This site on an amidohydrolase-related domain-containing protein from Oscillospiraceae poses a problem of mixed chemistry. It is built mostly from loops, where acidic side chains lie among histidines, aromatic rings and aliphatic groups, and a binder must make up for the water it strips from the polar ones.

Target sequence: MIIDSHLHLPVDFPDFPSKKAALLNELKRNGVDRGIVIADSELESVIGSVRDCAELFEGSDIISIIAGISPNFEYDSQLGYCRELLERKCIAGLKVYTGHEELYCTDSCLAPVYDLAAEYNVPVLFHSGWDNAHYAAPKLLKELADSRPHNVFVYCHCYYPKLDECFEVLGKCHNVYFDTSSVADDEKLLPQIKSALEKAIHEMPRRFIFGSDFGSCLQSVHLSLAESLDISDEERELFMHGNAERVYKLRR

Starting design, a 92-residue minibinder: DEELEEIRRLFRRLAENPSREILEELARRFEGRDPRAVKALEVILRMAEAKERGGRISIGEKKTAFRTLKKAARELGLPANEIIERLQEFLA

Predicted starting complex, target first:
Amino acid sequence: MIIDSHLHLPVDFPDFPSKKAALLNELKRNGVDRGIVIADSELESVIGSVRDCAELFEGSDIISIIAGISPNFEYDSQLGYCRELLERKCIAGLKVYTGHEELYCTDSCLAPVYDLAAEYNVPVLFHSGWDNAHYAAPKLLKELADSRPHNVFVYCHCYYPKLDECFEVLGKCHNVYFDTSSVADDEKLLPQIKSALEKAIHEMPRRFIFGSDFGSCLQSVHLSLAESLDISDEERELFMHGNAERVYKLRR
Amino acid sequence: DEELEEIRRLFRRLAENPSREILEELARRFEGRDPRAVKALEVILRMAEAKERGGRISIGEKKTAFRTLKKAARELGLPANEIIERLQEFLA
Repeated sequence: MIIDSHLHLPVDFPDFPSKKAALLNELKRNGVDRGIVIADSELESVIGSVRDCAELFEGSDIISIIAGISPNFEYDSQLGYCRELLERKCIAGLKVYTGHEELYCTDSCLAPVYDLAAEYNVPVLFHSGWDNAHYAAPKLLKELADSRPHNVFVYCHCYYPKLDECFEVLGKCHNVYFDTSSVADDEKLLPQIKSALEKAIHEMPRRFIFGSDFGSCLQSVHLSLAESLDISDEERELFMHGNAERVYKLRR
Repeated sequence: DEELEEIRRLFRRLAENPSREILEELARRFEGRDPRAVKALEVILRMAEAKERGGRISIGEKKTAFRTLKKAARELGLPANEIIERLQEFLA
């Protein structure tokens, strides 16, 4: 079984039904059984707001939703809406777009997000690595994670391309999980990315979650990387679906 | 301005029958006139290439590029919504 835990609605289709159809077709084409779609924190978005995604995938057996949330976009009302969705078990987590927005993961204005997530036992996800990576640098997330042992955090993209630094700093934070989405996008870096992932998965097999970042990246390229990893069958089962099922509390 | 009329014509052609050639010509015509439009068209051309060959274009880059190009078409008095919708279909 394969769960892609990091999907976005594609930008390049004109309406949400066509975006949904394109996403579901991609899962089917690649043999992916379930997916998690991450909504934007903006209320009008070409990748879908929380409301857009919740409505679009209402009743889906195979798509779960992560809500985007930000102090910059109707914060109080969106916190209330996310609470309603959490009560109804309609979302599996909360995403803060550190780096895409000028928000440090340690900013005190984000405490309500972390409090809400802890109350409902769902993870908080962060964009990391790539451009503007300092907003969620590993040392900052370590500070946050150490101070909030009752929260669970998912660190998206593993501080790409500096995966070794990510794992060295955050490996000791047992409430931090690693979403490997987008890390396979540059063919030139694949050997070192593969090596870093193999080592880290052997050391921490319960802390890695497969994702592609579909919408920005090709799902097939990330599946090829995952297939290439020299890891055990048990480690592969955890990586490809078991860790995501546990962390996001996905129904079987 | 003869150059602006050519840019308007290319946008209308893009709405009627989008192609990489029209996008490339638009980028060339905006050179030296609107660097943000040039950057937006370069992102859109990379999207077309990435669909075929892979490569990452962040969601933020895609959103900014469409917004910028829409603004450029609107400033020229063109049906910007129709142009962007047709372009999105082309890239689909």

All structures and binding outcomes here are computed predictions, not measurements. Each mutant is compared with the parent sequence, meaning the best design up to that point.

## Mutant 1: M47R

Swapping in M47R is predicted to leave a weaker binder. In the parent sequence, Met47 of helix 3 rests against the target's Asp12. Arginine might seem a natural partner for that acid, but the mutant cannot be placed reliably on the target, so there is no evidence of a salt bridge. Met47 stays.

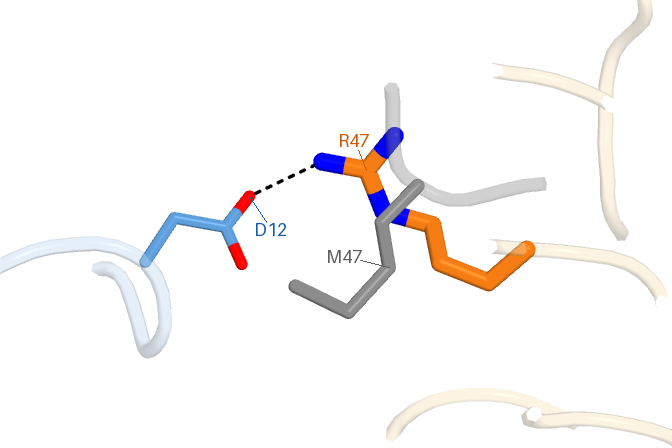
M47R beside target Asp12, with the old side chain in gray, the new one in orange and the target in blue. The close-ups each come from a single predicted structure, whose polar contacts are dashed; the description keeps to bonds found in a majority of the models.

## Mutant 2: R56Q+L91Y

With R56Q+L91Y, the design is modelled to bind less readily. The binder's loop residue Arg56 lies against target Trp130, Asp185, Ser216 and Cys217 and forms a salt bridge with Asp213, whereas Leu91 in helix 5 only grazes target Asp12. The mutant has no dependable pose. Losing the positive charge is a plausible cause, although the tyrosine may contribute, and neither mutation is kept.

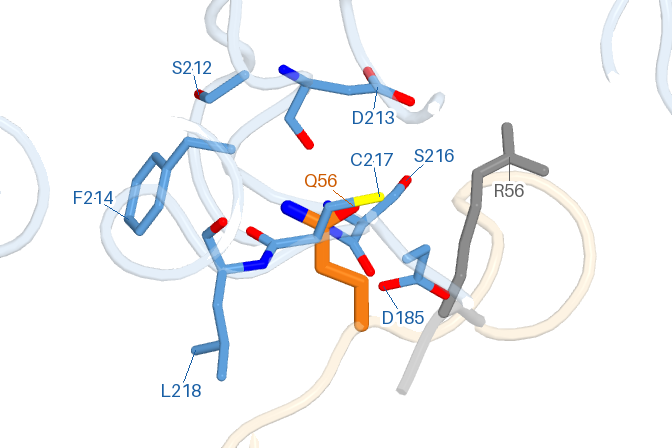
R56Q laid onto the parent's pose, near target Asp185, Asp213, Ser216 and Cys217.

## Mutant 3: R56K+A92Y

One would expect R56K+A92Y to bind more weakly than the parent sequence. Lysine retains the charge that pairs with target Asp213 but lacks arginine's flat, hydrogen-bonding guanidinium group. At the binder's C-terminus, a large ring replaces the alanine that touches target Phe13. Either change could be responsible, and the modelled complex is too uncertain to say which. Both are dropped.

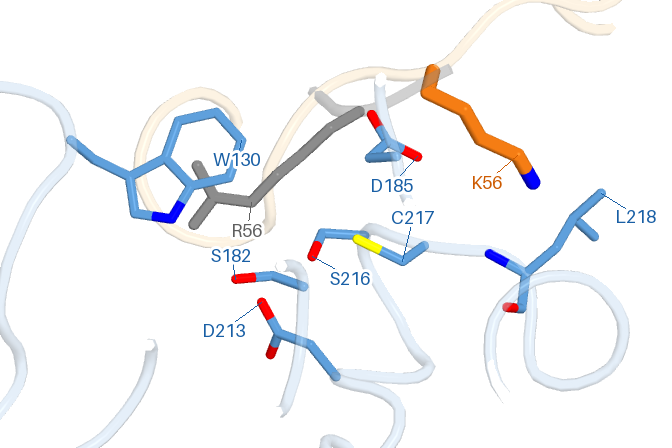
R56K among target Trp130, Ser182, Asp185 and Asp213.

## Mutant 4: K62E

Introducing K62E weakens predicted binding. Lys62, in binder helix 4, leans on target Val11 and hydrogen-bonds to the backbone of Gly215. Glutamate cannot donate such a bond and brings negative charge to an acidic site. That explanation remains an inference, since no trustworthy pose emerges, and the lysine is retained.

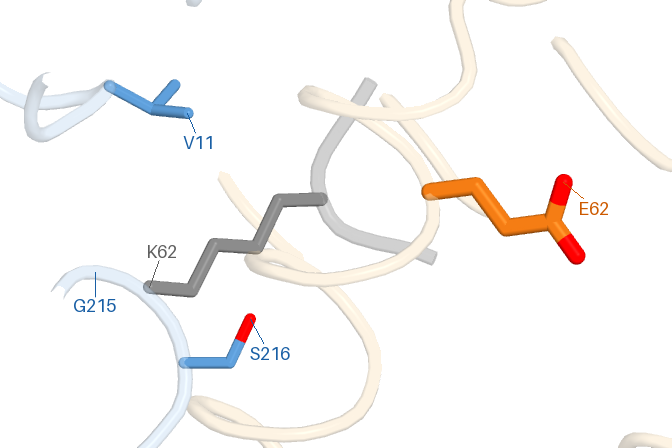
K62E with target Val11, Gly215 and Ser216.

## Mutant 5: K62R

Carrying K62R, the binder is predicted to engage the target less readily. Its placement is again uncertain, even though the charge is conserved. Taken with K62E, this suggests that the space by target Val11 and Gly215 suits lysine's slender chain and compact amino group. The parent sequence is unchanged.

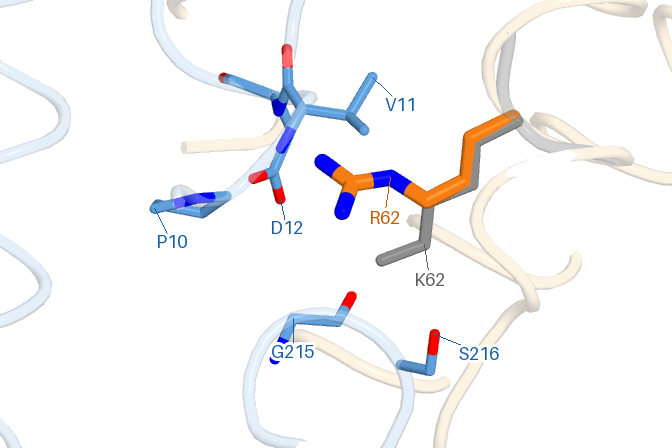
K62R laid onto the parent's pose, near target Val11, Asp12 and Gly215.

## Mutant 6: E85R

E85R is expected to bind far more tightly than the parent sequence. Position 85, in helix 5, only brushes target Pro14 with either side chain, so direct contact does not explain the gain. Replacing an acid with a base may improve longer-range attraction to the acidic site.

Elsewhere, binder Arg56 gains a hydrogen bond to target Ser182, binder Gln88 gains one to the backbone of target Phe13, and binder Lys63 shifts its packing from target Val46 to Ile47. E85R is carried forward.

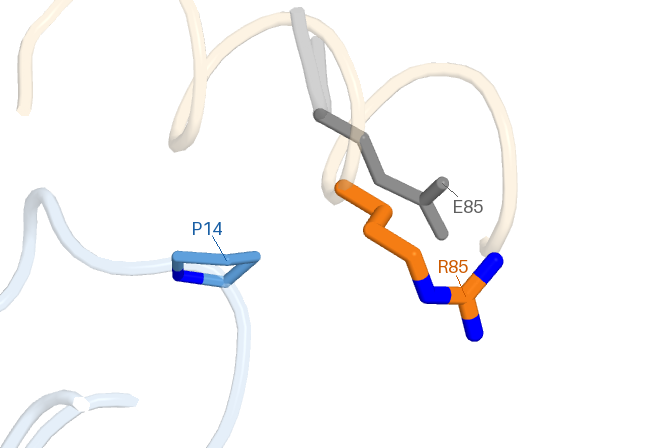
E85R next to target Pro14.

## Mutant 7: A92Q

Swapping in A92Q yields a stronger predicted binder. The terminal alanine touches target Phe13 and shares a backbone-to-backbone hydrogen bond with Asp12. Glutamine packs against both residues and uses its side chain to bond to the Asp12 backbone, so its reach and amide group probably suit this loop. Binder Arg56 also picks up a backbone hydrogen bond to target Asp185. A92Q joins E85R in the parent sequence.

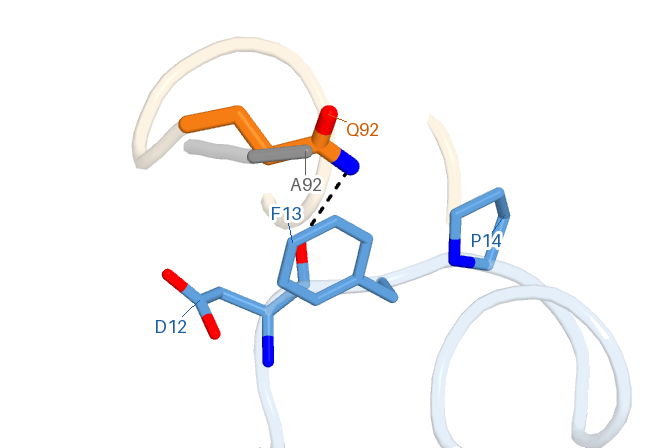
A92Q alongside target Asp12, Phe13 and Pro14.

## Mutant 8: F90Y+Q92A

With F90Y+Q92A, the design is computed to bind less readily. Position 90 in helix 5 makes no lasting target contact with either ring. Returning to Ala92 preserves packing on target Phe13 but gives up the glutamine's contacts with Asp12. Binder Arg56 loses its backbone bond to target Asp185, while binder Glu89 gains contact with target Pro14. The previous mutant points to the reversion as the likely cause, though F90Y is not tested alone. Neither is kept.

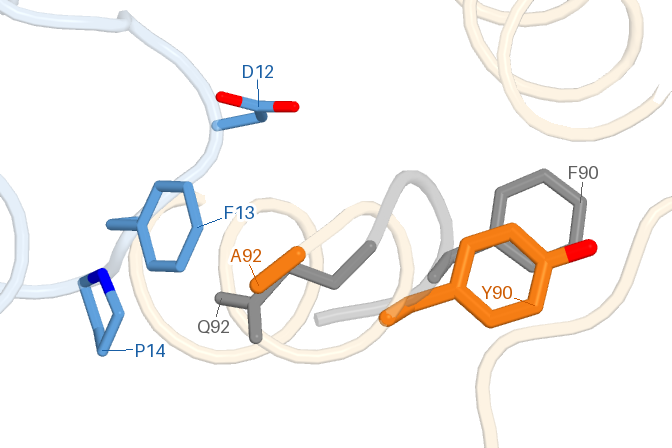
F90Y+Q92A with target Asp12, Phe13 and Pro14.

## Mutant 9: S58D+K70R

One would expect S58D+K70R to bind more tightly than the parent sequence. The binder's loop residue Ser58 only skims target His100 and Ser216, whereas aspartate hydrogen-bonds to His100, despite sitting near the like charge of Asp213. In helix 4, Lys70's salt bridge with target Glu44 gives way to packing by Arg70. Binder Met47 and Glu89 also gain contacts with target Val11 and Pro14, respectively.

The histidine bond is an appealing explanation, but the effects of the mutations cannot be separated. Both enter the parent sequence.

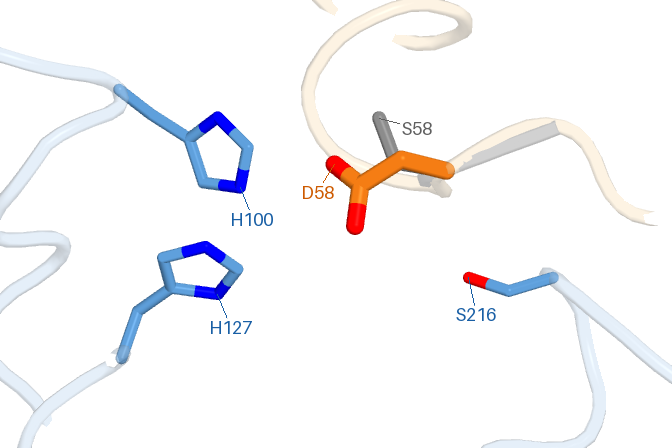
S58D near target His100, His127 and Ser216.

## Mutant 10: I59E

Introducing I59E is predicted to leave a much weaker binder. Ile59, in helix 4, nestles against target His8, Ile47 and Gly215, while its backbone bonds to Ser216. Glutamate keeps all these contacts, so the penalty probably lies in its chemistry: a carboxylate must shed water to occupy a partly nonpolar recess, and it gains no salt bridge in return. Ile59 stays.

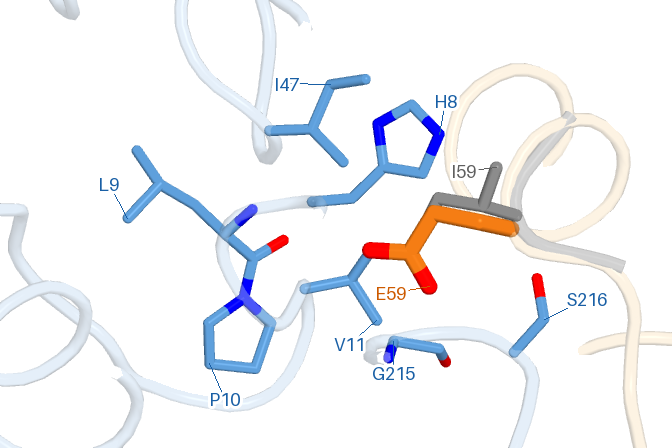
I59E among target His8, Ile47, Gly215 and Ser216.

## Mutant 11: I59L

Bearing I59L, the design is modelled to bind about as before. Leucine still meets target His8 and Ile47, trades Gly215 for His100, and loses the backbone bond to Ser216. Also lost are binder Met47's contact with target Val11 and the hydrogen bonds from binder Arg56 and Ile57 to target Ser182 and Ser216, respectively. Similar hydrophobic bulk appears to be enough despite these shifts, but it offers no advantage, and the parent sequence keeps isoleucine.

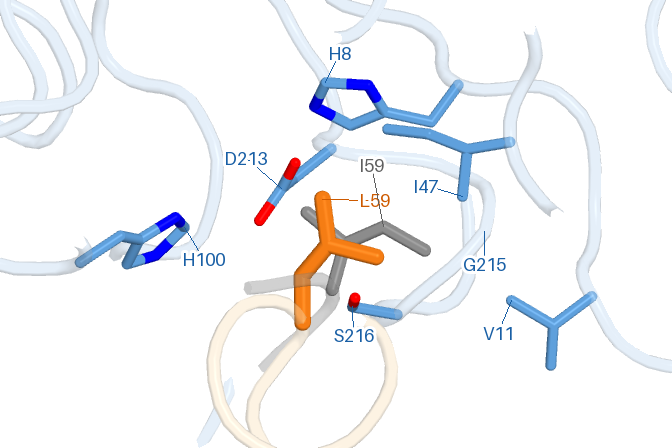
I59L with target His8, Ile47, His100 and Ser216.

## Mutant 12: I57A+I59A

I57A+I59A is expected to bind far more weakly than the parent sequence. Ala59 still reaches target His8 and bonds to Ser216, but no longer touches Ile47 or Gly215. In the preceding binder loop, position 57 loses its backbone bond with target Ser216, and Arg56 loses contact with target Trp130, its packing on Asp185 and its bond to Ser182. Binder Glu61 also comes near the like charge of target Asp131. An underfilled recess and a displaced loop may both contribute, and the pair is discarded.

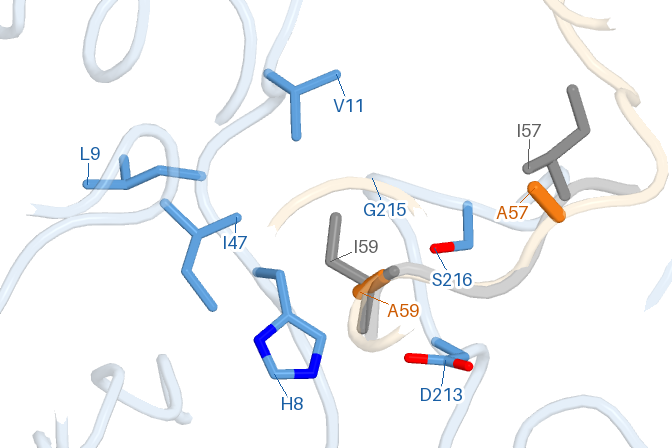
I57A+I59A near target His8, Ile47, Gly215 and Ser216.

## Mutant 13: N81D

Swapping in N81D leaves predicted binding about the same. Asn81, in helix 5, has only glancing contact with target Glu44, and aspartate puts a negative charge near that acid. Any repulsion seems to cost little, perhaps because water screens it at the edge of the interface. The mutation is not adopted.

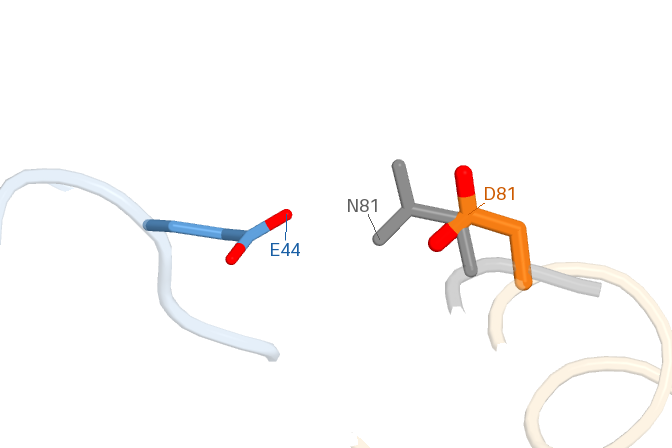
N81D beside target Glu44.

## Mutant 14: I57G

With I57G, the binder is predicted to bind less readily. Position 57 loses its backbone bond with target Ser216, binder Arg56 parts from target Trp130 and Ser182, and binder Met47 leaves target Val11. New contacts from binder Leu91 and Gln92 to target Asp12 do not compensate.

I59L loses several of the same contacts without penalty, but preserves the packing on Trp130, which both mutants at position 57 lose. Isoleucine's branched side chain may therefore steady the loop that presents Arg56. Ile57 is retained.

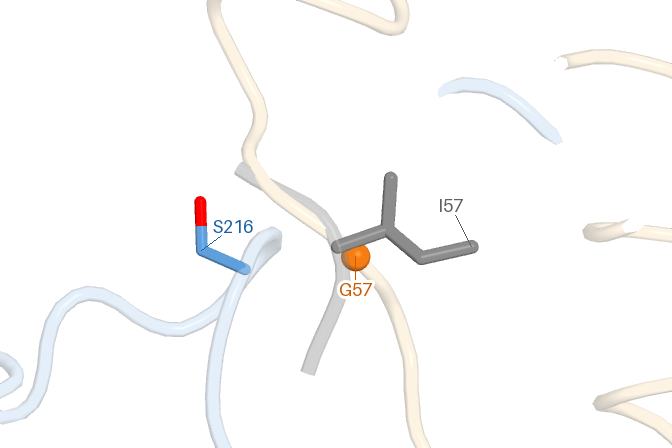
I57G next to target Ser216.

## Mutant 15: R56M+K62D

One would expect R56M+K62D to bind much more weakly than the parent sequence. Methionine cannot reproduce Arg56's salt bridge with target Asp213, and aspartate cannot donate Lys62's hydrogen bond to target Gly215. No reliable pose is found, and the loss cannot be divided between the mutations, though it agrees with earlier results at both positions. Neither is carried forward.

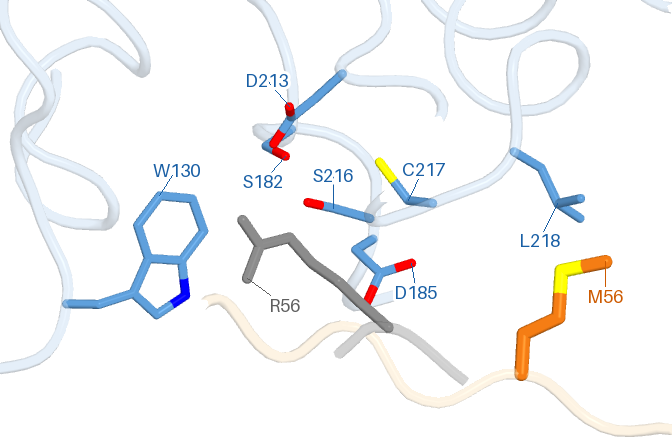
R56M laid onto the parent's pose, among target Trp130, Ser182, Asp185 and Asp213.

## The resulting design

The best design is mutant 9, which carries S58D+K70R+E85R+A92Q and is predicted to bind far more tightly than the starting design, with a confidently modelled interface.

Final sequence: DEELEEIRRLFRRLAENPSREILEELARRFEGRDPRAVKALEVILRMAEAKERGGRIDIGEKKTAFRTLRKAARELGLPANEIIRRLQEFLQ

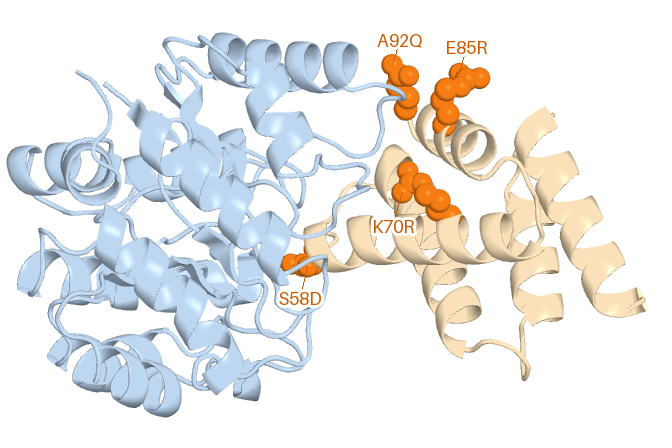
The final complex, with the target in pale blue, the binder in pale orange and side chains that differ from the start as orange spheres.

The predictions favor a binder centered on the loop before helix 4 and the start of that helix. Arg56 pairs with target Asp213 and lies against Trp130, with Ile57 probably holding it in place. Position 59 calls for a bulky aliphatic side chain, isoleucine or leucine, against target His8 and Ile47. Position 62 favors lysine, which reaches the backbone of target Gly215, while binder Met47 and Phe66 cover target Val11.

Around this core, binder Lys63, Arg67, Arg70 and Arg74 face the target's acidic stretch of Asp40, Glu42 and Glu44. The predictions also favor arginine over glutamate at 85, glutamine over alanine at 92, and Asp58 together with Arg70.

They argue against shrinking the isoleucines, placing an acid at 59 or 62, or replacing Arg56, although that residue is only ever changed alongside another. Charge alone is a poor guide: arginine at 47 or 62 weakens predicted binding, whereas an acid is accommodated at 58, where it meets target His100, and at the peripheral position 81.